Designing a Minibinder for a Bacterial Polyketide Cyclase

The binder covers a patch of a bacterial polyketide cyclase where a helix lies beside loops and a short stretch of strand. Phenylalanine, methionine, leucine and alanine make much of this surface nonpolar. An asparagine and a glutamine offer hydrogen bonds, and charged side chains mark one end.

Target sequence: MATLRREIPVAAGAASVWQKLRDFGAVHTKVAPGFLTDLKMDKGDRILTFFNGMVARERLVTSDDETCRLVYSVVEGQASHYNAAVQVFPEGDGSRMVWTIDLLPNELAPAIGGMMDEAVKVMRKVLAE

Starting binder sequence: QLELIDIKELNKIFDKFEKDFKEKYKDKFPSEKAINKMLEKIKTVRTYFMLEVKKYNEEVEKQ

This is the structural model for those sequences.
């Protein structure tokens, strides 16, 4: 069992960050452009292309405006289980974004963690705009 | 004096490799599910490699 967690300080208010995150079909432009190079919506799922040519199908599980919490799962891939949650909290003059991924099998964790680290570099910059 | 690796060109190389592998070996596996399982392992290796390439390019850009 593997759980990956990143806590990302963002130099923008929680409401502003949440408005970008809650737009499920715009993650490749509003959240992580360049790290994500394409998005196509299919039956409510987002099909994402990553900088390295990999493709993932992400299914919305919940989007909660009251708690600024987005939960999605990755389906049809290598993982037998892959649930991700992103939640935004006010922190000082900005915000703190918490990104947690629970996945199986465990051996995927290093590759997924590396991809998370590259995504974080982009998200910190773009979400603060 | 180091040069950046072109990620778009490298992705094309991997895309061709994965396609050629499937075409050449599809009849050597007991099912399409079996060869797709092997292709998923190849994609995992590709991910690790591309993360290293990105790190290499970042070091080059610091110079």
């Amino acid at each position: 069992m593997a759980t990956l967690r990143r806590e990302i300080p963002v130099a923008a208010g929680a409401a502003s960050v949440w408005q970008k995150l809650r737009d499920f079909g715009a993650v490749h432009t509003k959240v992580a452009p360049g790290f994500l190079t394409d998005l196509k919506m299919d039956k409510g799922d987002r099909i994402l292309t990553f900088f390295n040519g990999m493709v993932a199908r992400e299914r919305l599980v919940t989007s909660d405006d009251e708690t600024c919490r987005l939960v999605y799962s990755v389906v049809e891939g290598q993982a037998s289980h892959y649930n991700a949650a992103v939640q935004v909290f006010p922190e000082g003059d900005g915000s703190r974004m918490v990104w947690t991924i629970d996945l199986l099998p465990n051996e995927l964790a290093p590759a997924i963690g590396g991809m998370m680290d590259e995504a974080v570099k982009v998200m910190r910059k773009v979400l603060a705009e | 004096q180091l040069e950046l690796i072109d990620i778009k060109e490298l992705n094309k190389i991997f895309d061709k490799f994965e396609k050629d592998f499937k075409e050449k070996y599809k009849d050597k596996f007991p099912s399409e599910k079996a060869i797709n399982k092997m292709l998923e392992k190849i994609k995992t290796v590709r991910t690790y490699f591309m993360l290293e390439v990105k790190k290499y390019n970042e070091e080059v850009e610091k110079q």

The 63-residue binder meets the target mainly through its second helix, while N11 on its first helix reaches the target loop bearing F51 and N52. All structures and binding effects described here are predicted by computation rather than measured in a laboratory. Each mutant is made from the running best, initially the starting binder, and compared with it.

T44Q replaces a threonine on the second helix that hydrogen bonds to target Q78. Predicted binding is weaker, so threonine stays. The mutant has no reliably modelled placement, but the longer polar side chain may fit this site poorly.

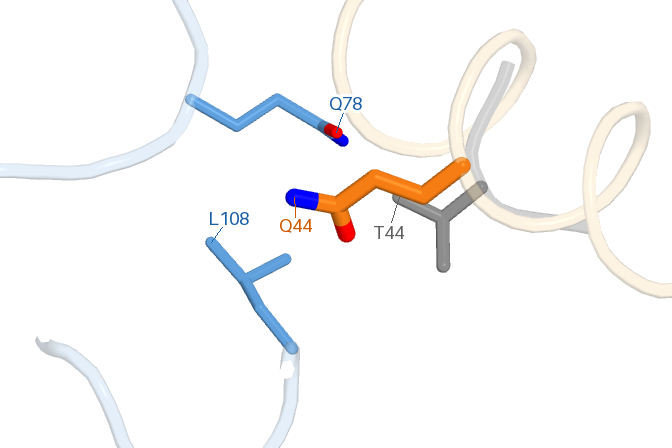
T44Q is overlaid on the earlier design's pose, with the old side chain gray, the new one orange, and target Q78 and L108 blue. These views use one predicted model apiece and draw its polar contacts as dashes; the text counts only contacts that most of the models share.

L51V alters a leucine that rests against target F51, G114 and M115. The mutation is predicted to diminish binding and is set aside. Its new contacts are uncertain, though the shorter valine probably cannot reach across this nonpolar patch.

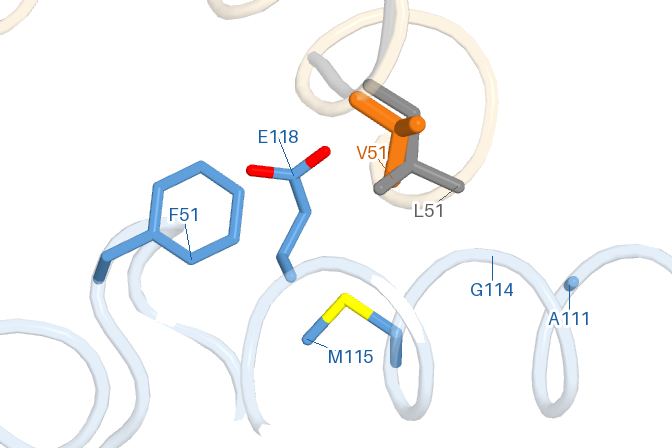
L51V is overlaid on the earlier design's pose near target F51, G114 and M115.

T44L exchanges the threonine that bonds to target Q78 for leucine. The result is a large predicted gain, and this mutant becomes the running best. Leucine lies against target L108, while binder positions 44 and 40 both give up their hydrogen bonds to Q78. Burying nonpolar surface here appears to be worth more than those bonds.

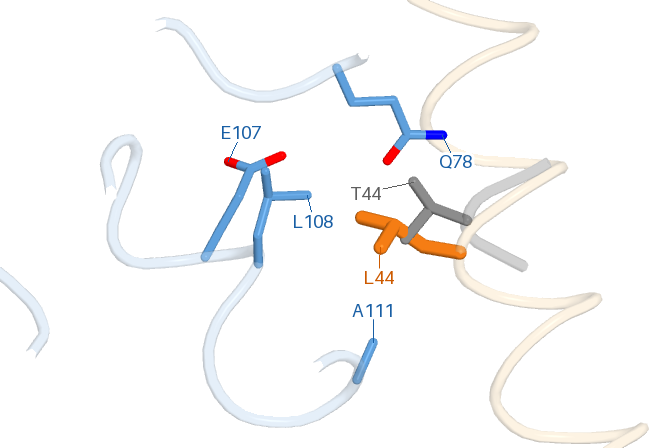
T44L is shown with target Q78, E107, L108 and A111.

L44Y puts tyrosine in place of the leucine touching target L108. Predicted binding is far weaker, and leucine is retained. The complex cannot be modelled with confidence, but the series at position 44 suggests a preference for a medium-sized aliphatic group, with threonine and glutamine too polar and tyrosine too bulky.

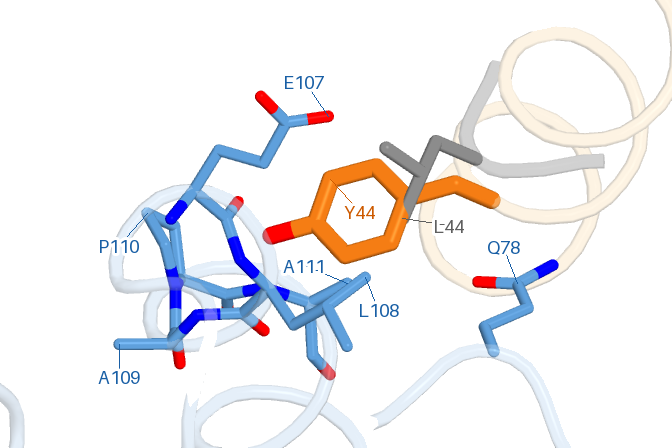
L44Y is overlaid on the earlier design's pose near target Q78, L108, P110 and A111.

T47S removes a methyl group from a threonine that hydrogen bonds to target N52 and touches target M115. This brings a large predicted loss, so the mutation is dropped. No dependable pose emerges. Since serine keeps the hydroxyl, the methyl may matter for filling space beside M115 or for orienting the hydrogen bond.

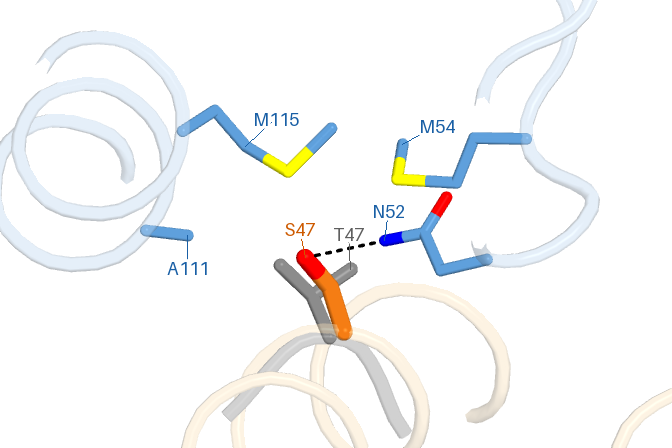
T47S is shown with target N52, M54, A111 and M115.

E40D/K62E shortens a glutamate that grazes target Q78 and reverses the charge of a residue with no lasting target contact. The pair is predicted to boost binding, and both mutations enter the running best. D40 still only grazes Q78 and E62 stays out of contact, although binder K43 and R46 now settle against target M54. The benefit may be indirect, and neither mutation can be credited alone.

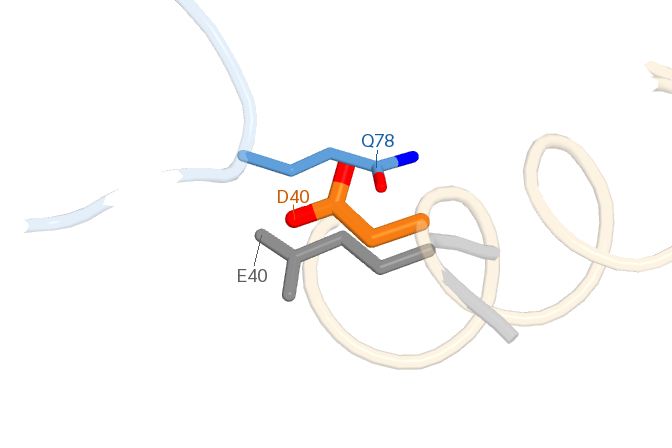
E40D is shown beside target Q78.

D40E/T47G restores glutamate near target Q78 and removes the side chain that meets target N52 and M115. Predicted binding falls sharply, leaving the running best unchanged. The pose is uncertain. Glycine cannot make threonine's contacts and tends to destabilize helices, but the reversal at position 40 may also contribute.

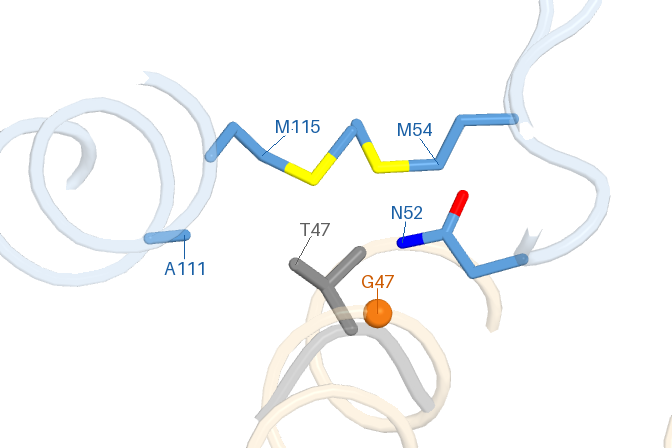
T47G is shown with target N52, M54, A111 and M115.

D40Y/M50Q changes the aspartate that brushes target Q78 and a methionine lying against target N52. A large predicted loss follows, and neither mutation is kept. Y40 rests on Q78, and Q50 hydrogen bonds to the backbone and side chain of N52, but binder T47 loses its own bond to N52. The glutamine may compete for that partner, although its effect cannot be separated from the tyrosine's.

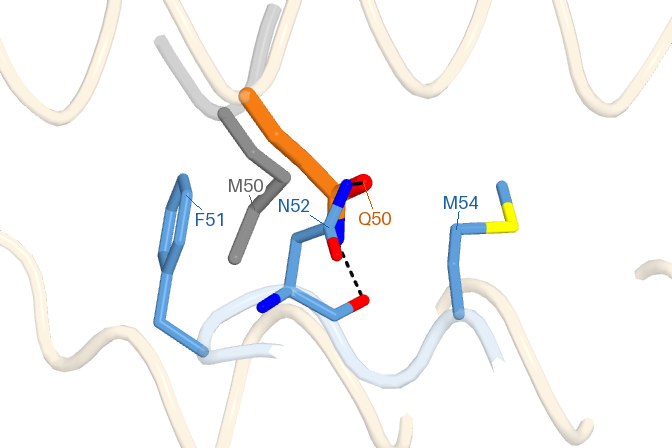
M50Q is shown with target F51, N52 and M54.

Q1S alters the binder's amino terminus, a loop residue without a steady partner on the target. Predicted binding is essentially unchanged, and Q1 stays. Serine finds no partner either, which probably explains the indifference.

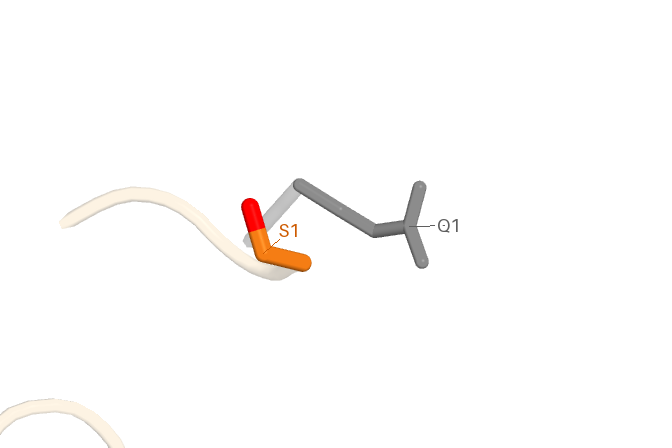
Q1S is shown with no target residue near enough to draw.

E58D shortens an acidic residue late in the second helix that forms a salt bridge with target K121 and lies near the like-charged target E118. Predicted binding is stronger, and D58 is carried forward. Both the salt bridge and the acidic neighbor remain, so the contacts do not explain the gain. The shorter side chain may balance attraction and repulsion better.

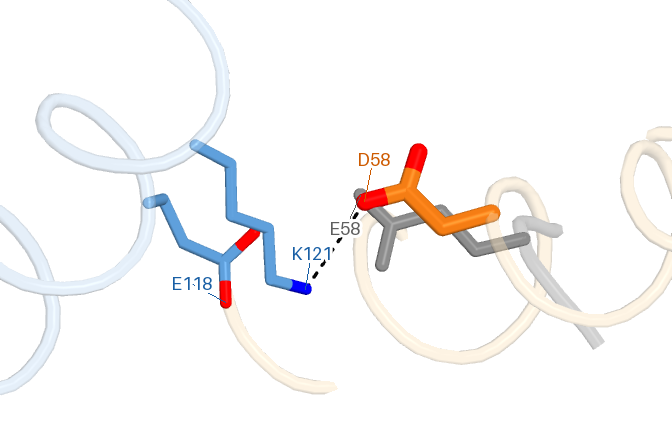
E58D is shown with target E118 and K121.

K43I/T47Y replaces a lysine resting on target M54 and the threonine that engages target N52 and M115. The combination is predicted to diminish binding greatly and is discarded. Without a trustworthy pose the cause is unclear, but tyrosine may crowd a space suited to threonine, and isoleucine may add a cost of its own.

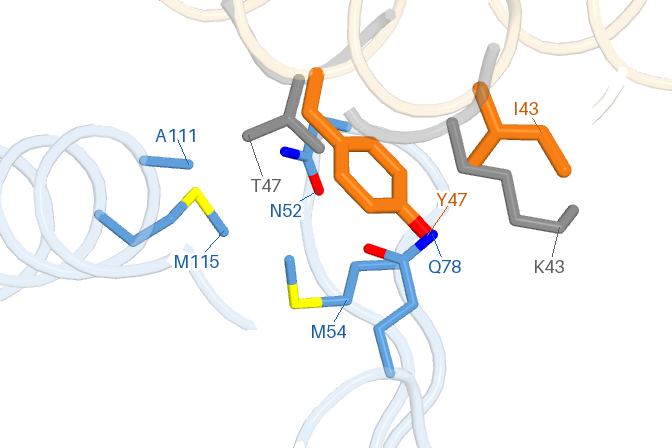
K43I/T47Y is shown with target N52, M54, Q78 and M115.

L39M changes a residue on the second helix that makes no sustained contact with the target. The predicted effect is neutral, so L39 remains. Methionine also stays off the interface, where a similar nonpolar side chain seems to be tolerated.

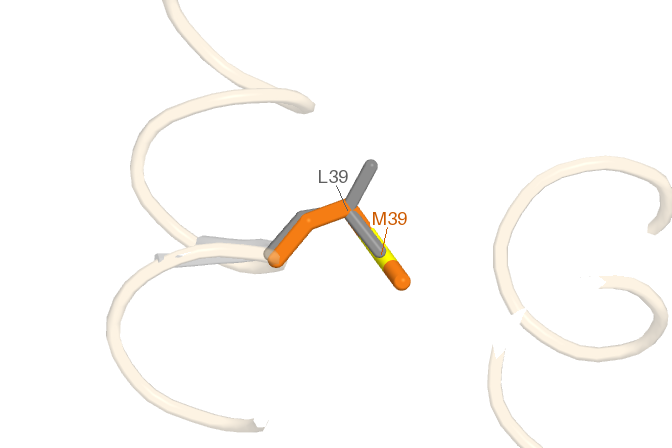
L39M is shown with no target residue close enough to include.

N11G/K43R involves both helices. Binder N11 hydrogen bonds to the backbone of target F51 and touches target N52, while binder K43 lies on target M54. The outcome is a predicted loss, and the running best stands. Arginine preserves the M54 contact, but glycine scarcely reaches N52. Binder T47 gains contact with target A111 and loses its bond to N52. Losing the asparagine's hold on the loop is a plausible cause, though not an isolated one.

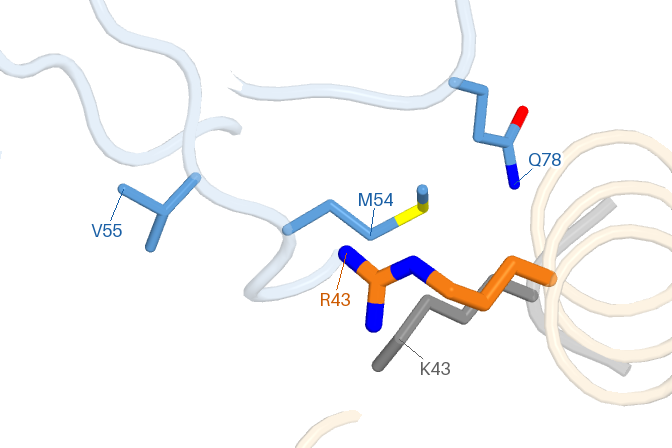
K43R is shown with target M54, V55 and Q78.

N11A/R46V replaces the same asparagine along with an arginine that bonds to the backbone of target N52 and leans on target M54. Predicted binding is much weaker, and the pair is dropped. A11 only skims N52, and V46 has no stable contact. Binder I7 now touches N52, but binder K43 leaves M54 and binder T47 again loses its hydrogen bond. The contacts around this target loop appear to support one another.

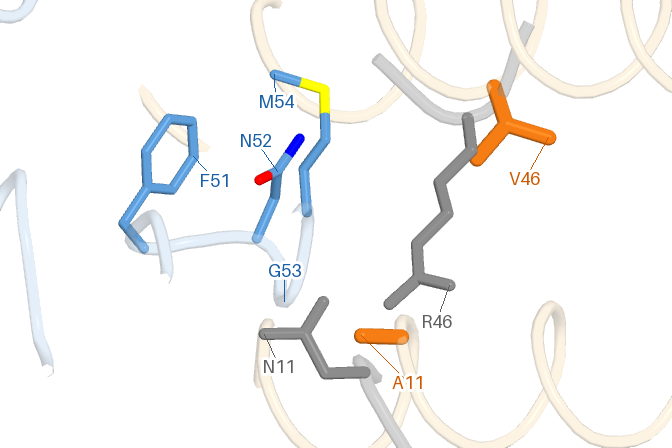
N11A/R46V is shown with target F51, N52, G53 and M54.

D58W substitutes tryptophan for the aspartate that pairs with target K121 near target E118. It is predicted to diminish binding, so aspartate stays. The ring lies against target K121 and K125, but the salt bridge to K121 disappears, as does the one between binder K54 and target E118. Charge pairing seems to suit this edge better than added bulk.

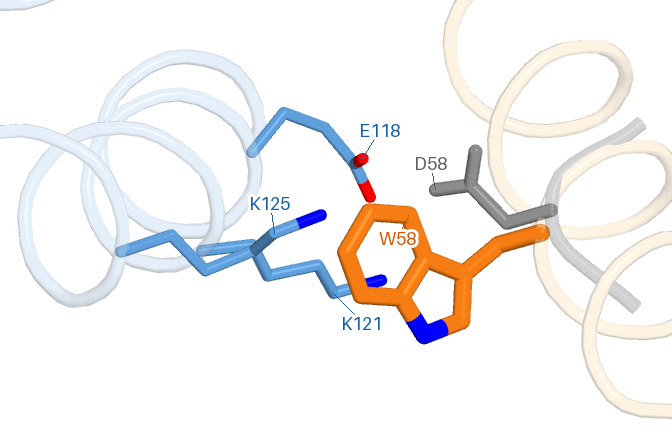
D58W is shown with target E118, K121 and K125.

I35F/Y48V changes an isoleucine with no regular target contact and a tyrosine that covers target P110 and A111. Predicted binding weakens, and neither mutation is adopted. F35 remains off the interface, while V48 makes only glancing contact with A111. Lost coverage of the target helix is the likelier cause, although F35 could affect the binder's own fold.

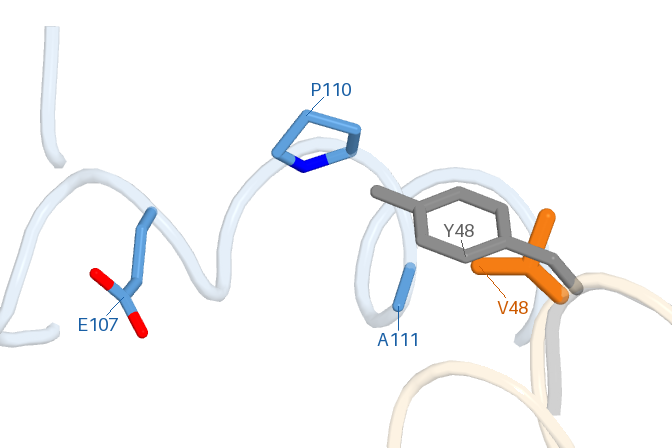
Y48V is shown with target E107, P110 and A111.

D40S replaces an aspartate whose backbone, in the running best, hydrogen bonds to target Q78. Predicted binding is about the same, and D40 is retained. Serine only brushes Q78, which suggests that the bond contributes little.

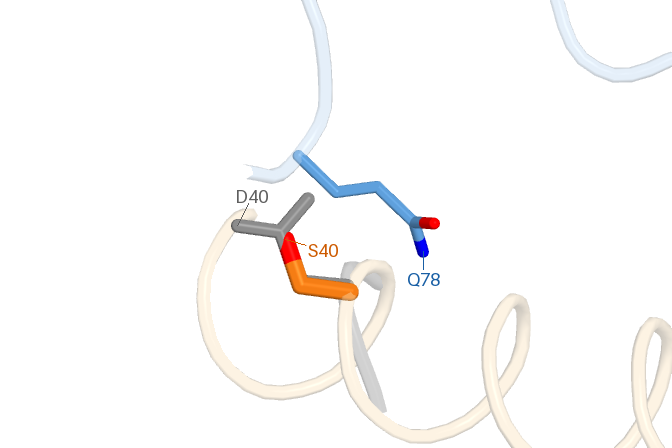
D40S is shown beside target Q78.

The best design overall is E40D/T44L/E58D/K62E. Its interface is modelled with confidence, and its predicted binding is far stronger than that of the starting binder.

Final binder sequence: QLELIDIKELNKIFDKFEKDFKEKYKDKFPSEKAINKMLDKIKLVRTYFMLEVKKYNDEVEEQ

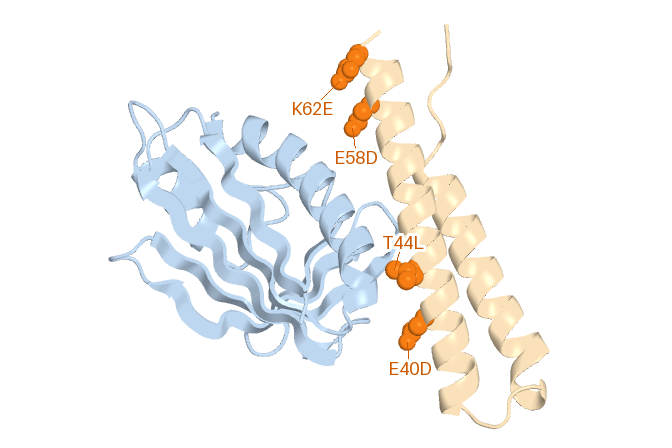
The final complex is shown with the target pale blue, the binder pale orange, and side chains that differ from the start as orange spheres.

Against this target, the predictions favor a binder helix with closely fitted nonpolar side chains: leucine at 44 against target L108, leucine at 51 against target F51, G114 and M115, and probably tyrosine at 48 over target P110 and A111. They favor threonine at 47, which combines a hydrogen bond to target N52 with packing against M115. Binder N11, R46 and M50 appear to secure the target loop, with binder K43 on target M54, although that evidence comes from paired mutations. At the charged edge, the preferred arrangement is aspartate at 58 facing target K121, with binder K54 paired to target E118.

The predictions argue against polar or bulky aromatic residues at binder position 44, smaller side chains at 47 and 51, tryptophan at 58, and changes that disrupt the hydrogen bonds around target N52. Binder positions 1 and 39 tolerate the modest substitutions tried, and position 40 accepts serine about as well as aspartate.